Designing a minibinder for the glucosidase 2 beta MRH domain

This site on the MRH domain of Mycosarcoma maydis glucosidase 2 subunit beta is built largely from loops, where aromatic rings and prolines lie among polar side chains and exposed backbone. A binder has to cover the oily surfaces without burying polar groups that have no partner. The structures here were modeled, so every effect on binding should be read as a prediction.

Target sequence: NKCFSKDMGEYTYEYCFFGRATQIPNNGGAQISLGTFTNFNPKHDKSADEDAYWLQQIYARGQKCWNGPERSAIVDLECSTENKVLDVFEAEKCIYSIKVATPAVCFP

Starting 68-residue minibinder: SKEEILKAFNKMANKFKRRLREFKETYDKETLELVLMQDKAIAEAPFKDEPELVKKMKKILEEVFNEN

The starting design met the target with two helices and a connecting loop, and served as the first lead. Each round made replacements in the current lead.

Round 1 tried R19->W + T31->E + Q38->I. On helix 1, R19 hydrogen-bonded to the backbone of target A104 and C106. On helix 2, T31 bonded to target N83, and Q38 to the backbone of target W54. Predicted binding was much weaker, and the variant could not be placed reliably. Replacing all these hydrogen-bonding residues at once may have removed its anchors.

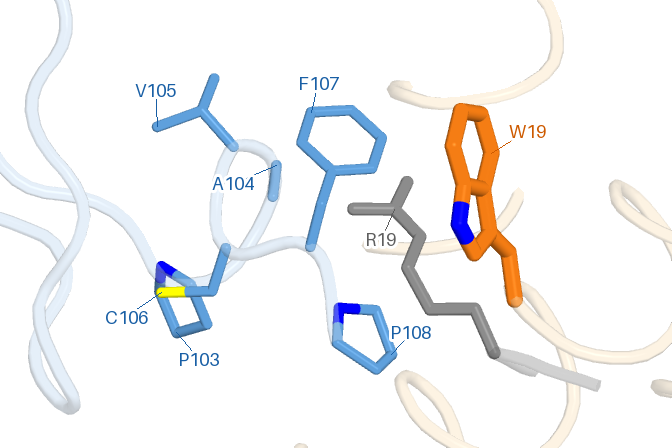
R19->W overlaid on the earlier pose beside target P103 to P108, with the old side chain gray, the new one orange and target residues blue. Here and below, any dashes link polar atoms that lie close in one sampled model; the text follows the consensus of the predictions, so the two can differ.

Round 2 made T31->H + V35->A on helix 2. T31 lay against target P103 as well as bonding to N83, while V35 only grazed target P103 and A104. This variant was predicted to bind far more weakly. No dependable arrangement emerged, perhaps because histidine could not fit where the compact threonine had.

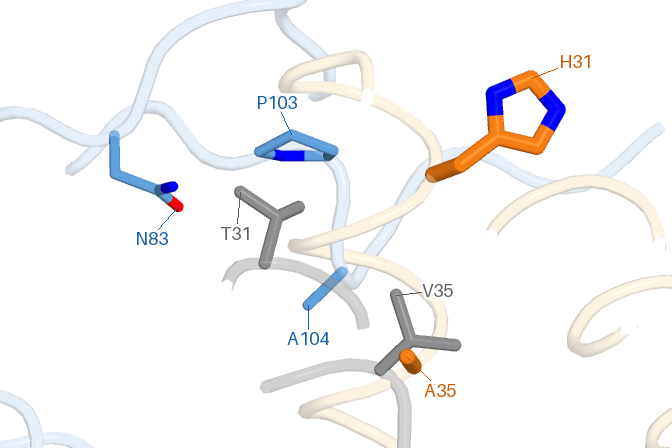
T31->H + V35->A overlaid on the earlier pose, with target N83, P103 and A104.

Round 3 combined R19->Y + Q38->L + I42->R. Besides their backbone bonds, R19 touched target F107 and P108, and Q38 touched target F17, F18 and A104. I42, on helix 2, rested on target W54. The set was predicted to weaken binding. Y19 bonded to target C106 but not A104, L38 made only nonpolar contacts, and R42 lay against target W54 and F107. Lost hydrogen bonds or a charge in an oily setting could have been responsible.

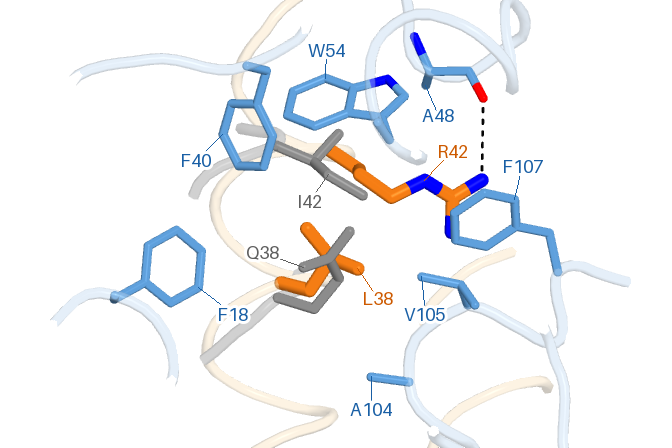
Q38->L + I42->R near target F18, F40, W54 and F107.

Round 4 paired A8->K + Q38->M. A8, on helix 1, had no lasting target contact, whereas Q38 held a polar amide among the target's aromatic rings. Predicted binding was stronger, and the variant became the current lead. K8 stayed clear of the target, while M38 touched target F17, F18, F40, W54, A104 and F107. Flexible, nonpolar methionine probably fitted this hollow well enough to repay the lost hydrogen bond, although it was not tested alone.

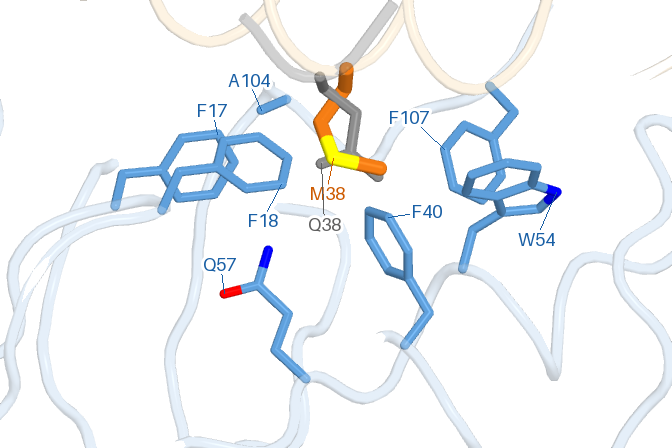
Q38->M among target F17, F18, F40, W54, A104 and F107.

Round 5 introduced N10->D + N14->D + L20->M at helix 1 positions that made no persistent contact with the target. The result was predicted to bind more tightly, and all three replacements were carried forward. The new residues also stayed off the target, so the contacts did not explain the gain.

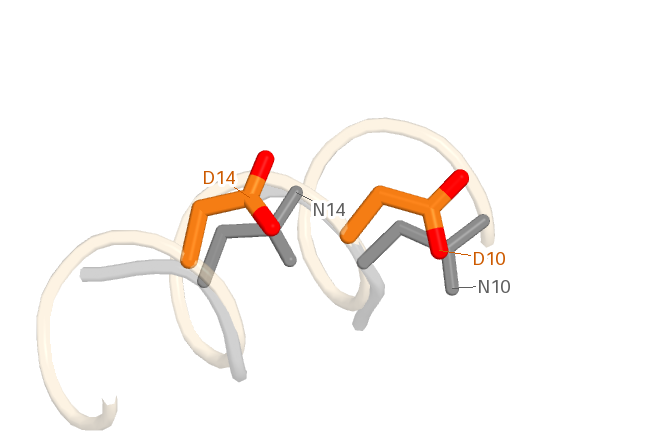
N10->D + N14->D, with no target residue near enough to draw.

Round 6 tested K15->W + E44->R. K15, on helix 1, touched target P108, and E44, on helix 2, formed a salt bridge with target K46. Predicted binding was weaker than for the current lead. W15 reached target F107 and P108, but R44 found no partner, and binder F16 and I42 lost contacts. Reversing the charge opposite a lysine may have cost more than the ring added.

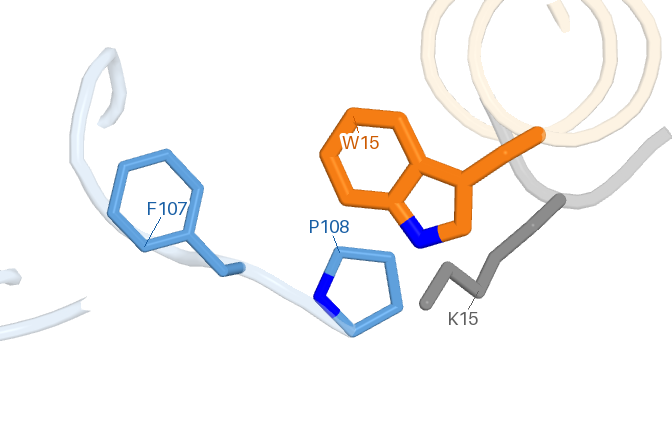
K15->W beside target F107 and P108.

Round 7 made K15->V + Y27->V + T31->Y. K15 had touched target P108, the loop residue Y27 had covered target T81 and P103, and T31 had bonded to target N83. These replacements were predicted to weaken binding greatly, and the placement became uncertain. Shrinking the loop ring while enlarging its neighbor plausibly spoiled the fit around target P103.

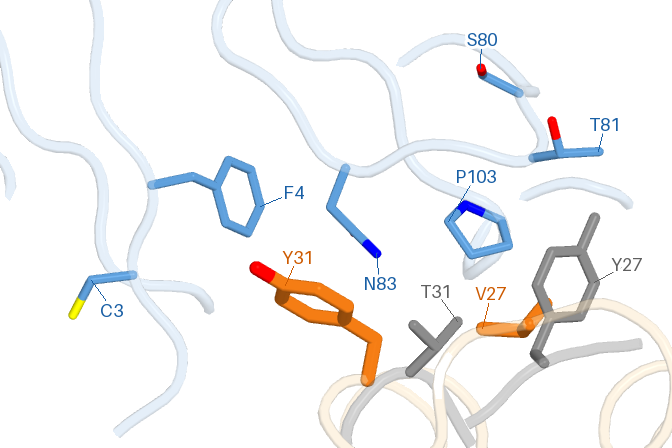
Y27->V + T31->Y near target F4, T81, N83 and P103.

Round 8 changed helix 1 with K15->R + F16->T + F23->Y. K15 and F16 both met target P108, and F23 sat against target P103 and C106. Predicted binding was far weaker. R15 kept its contact, but T16 did not, Y23 only brushed its partners, and binder R19 lost its bond to target C106. One or both phenylalanines may have helped seat the helix against the target's terminal loop.

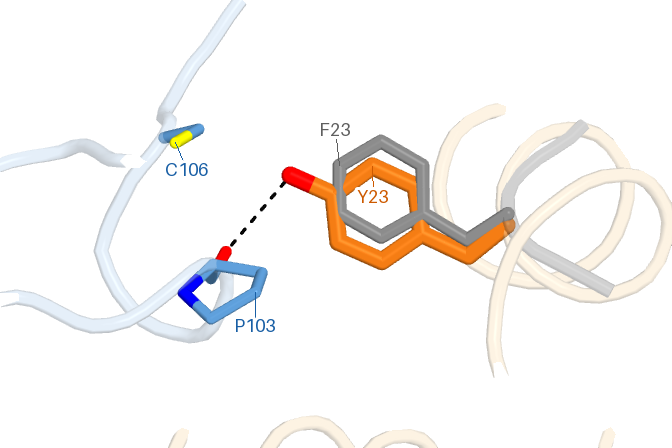
F23->Y beside target P103 and C106.

Round 9 tried E33->F + I42->V on helix 2. E33 formed a salt bridge with target K2, and I42 touched target A48, W54 and F107. The pair was predicted to weaken binding sharply. Neither new residue held a contact, and the binder shifted, breaking the bond from its R19 to target C106. Removing a charge pair and shortening a nonpolar side chain probably loosened the helix at separate points.

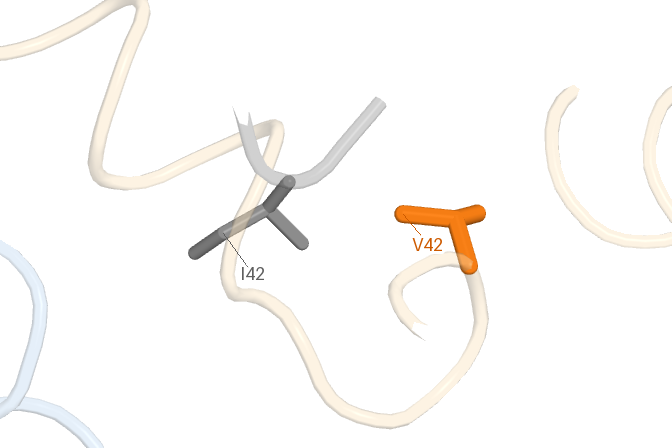
I42->V with the old binder overlaid on the new pose and no target residue near enough to draw.

Round 10 paired Y27->D + M38->Q, altering the ring over target T81 and P103 and the methionine in the aromatic hollow. The variant was predicted to bind much more weakly. The binder moved, D27 lost touch with the target, and Q38 retained only target F18. Both sites appeared to prefer nonpolar surface, although glutamine had been tolerated in the starting design.

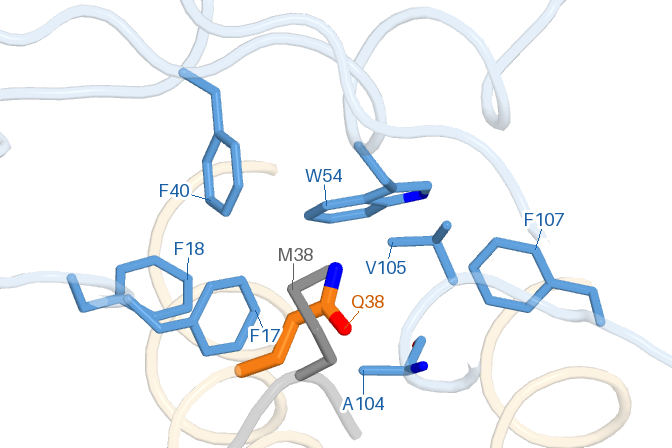
M38->Q among target F17, F18, F40, W54 and F107.

Round 11 made F16->L + L34->I. F16 touched target P108, while L34, on helix 2, lay against target K2, F4 and F17. Predicted binding was much weaker. I34 kept the same partners, but L16 no longer reached the target, and binder F23, M38 and I42 each lost some contact. This pointed to the missing ring as the likelier cause.

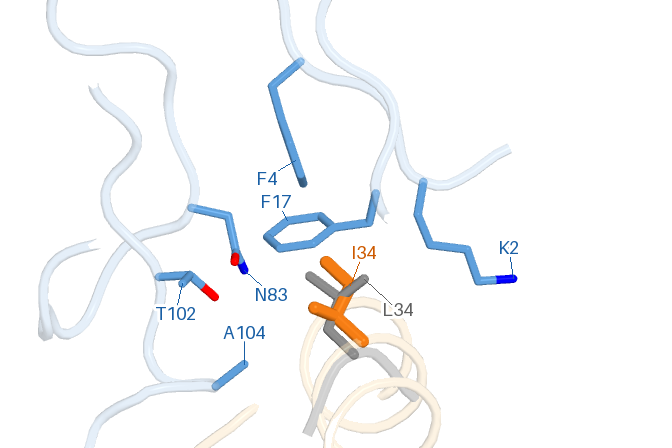
L34->I near target K2, F4 and F17.

Round 12 tested Y27->Q + M38->Y, again at the loop over target T81 and P103 and in the aromatic hollow. The design was predicted to bind far more weakly. Q27 bonded to the backbone of target T81, and Y38 to target Q57 and the W54 backbone, yet binder E33, L34 and M37 lost packing against target K2, F4 and F17, respectively. The rigid tyrosine may have displaced helix 2, outweighing the new bonds.

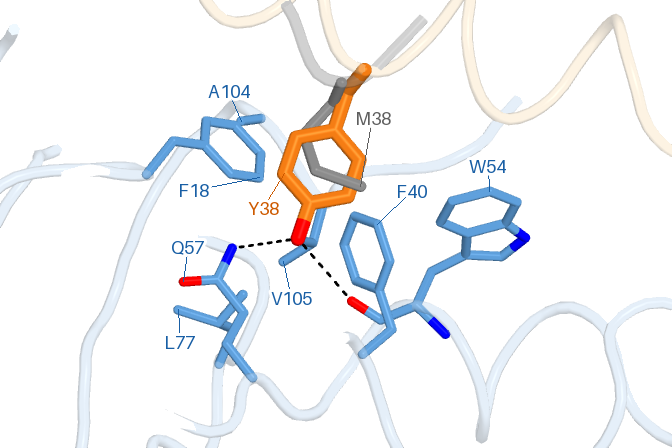
M38->Y among target F18, F40, W54 and Q57.

Round 13 introduced R19->L + E33->V. R19 had bonded to the backbone of target C106, and E33 had paired with target K2. Predicted binding was far weaker, with no trustworthy bound arrangement. Neither nonpolar replacement could supply those polar links, which likely helped orient the helices.

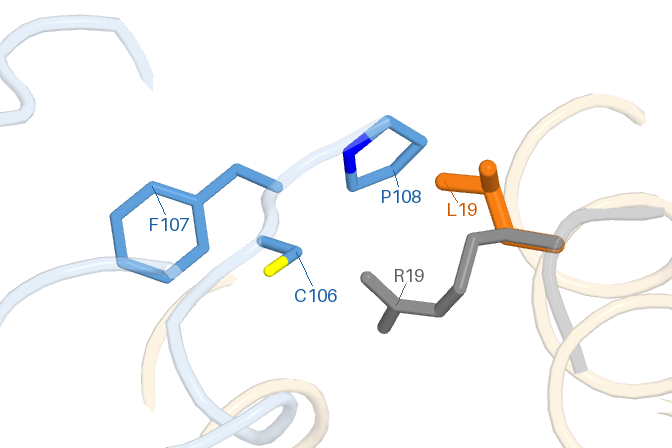
R19->L overlaid on the earlier pose, with target C106, F107 and P108.

Round 14 combined T31->H + E33->N, changing the partners of target N83 and K2. This was predicted to weaken binding severely, and the binder's position was unresolved. Asparagine cannot form a salt bridge, and histidine may have crowded its site, as suspected in round 2.

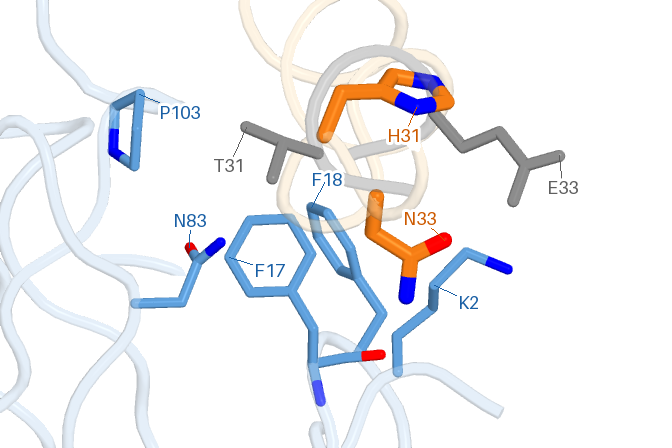
T31->H + E33->N overlaid on the earlier pose, near target K2, N83 and P103.

Round 15 tried L34->Y + M38->Y. L34 rested on target K2, F4 and F17, and M38 filled the adjacent hollow. Predicted binding was much weaker. Y34 missed target F4, Y38 made the same hydrogen bonds as in round 12, and binder T31 lost its bond to target N83. The rings were probably too bulky for the helix to seat closely.

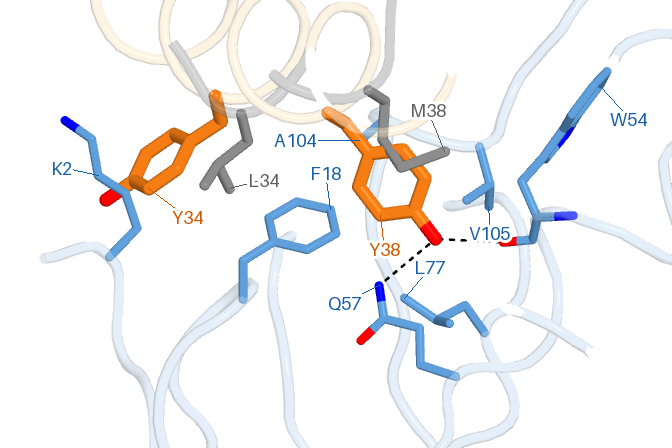
L34->Y + M38->Y near target K2, F18, W54 and Q57.

Round 16 paired L34->I + P46->V. L34 touched target K2, F4 and F17, and P46, farther along helix 2, touched target A48. The pair was predicted to strengthen binding and was kept. I34 held the same partners, V46 reached target W54, and binder R19 regained its bond to target A104, though M38 lost target F17 and W54, and F16 lost target P108. Since I34 also appeared in round 11, valine seemed the likelier contributor, through packing or by removing a helical proline, but neither replacement was isolated.

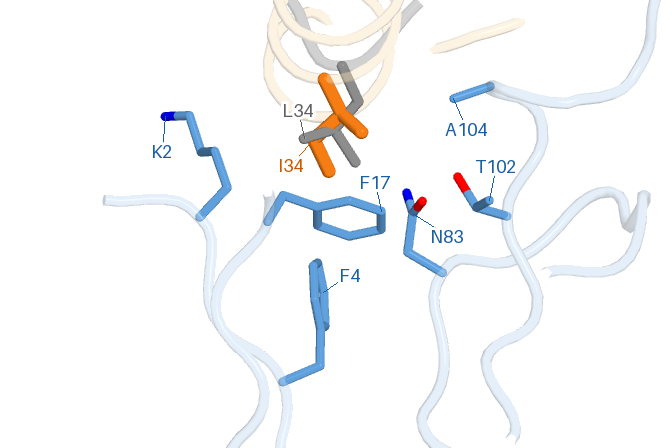
L34->I beside target K2, F4, F17 and N83.

The round 16 design was the best overall and was predicted to bind far more tightly than the start. It carried A8->K + N10->D + N14->D + L20->M + L34->I + Q38->M + P46->V.

Final sequence: SKEEILKKFDKMADKFKRRMREFKETYDKETLEIVLMMDKAIAEAVFKDEPELVKKMKKILEEVFNEN

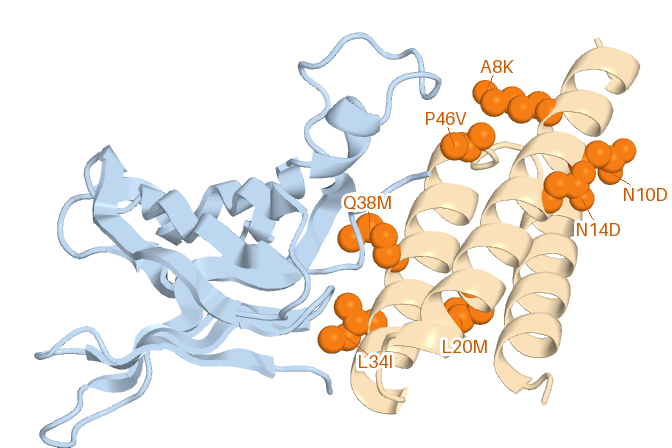
The final complex, with the target pale blue, the binder pale orange and side chains that differ from the start as orange spheres.

For this target, the predictions favored a nonpolar helix face of moderate bulk. Binder position 34 suited leucine or isoleucine against target F4 and F17, methionines at 37 and 38 covered the area around target F18 and F40, and isoleucine at 42 and valine at 46 met target W54. Around that face, they favored polar anchors: binder R19 for the backbone of target A104 and C106, a small T31 for target N83, and an acidic E33 for target K2. They also favored keeping binder F23 and Y27 over target P103, and probably F16, although its direct contact did not persist.

Designs fared worse in the predictions when they removed those anchors or rings, enlarged binder position 31, put tyrosine at 34 or 38, or reversed the charge at 44. Because replacements always came in groups, each of these single-position preferences remains an inference.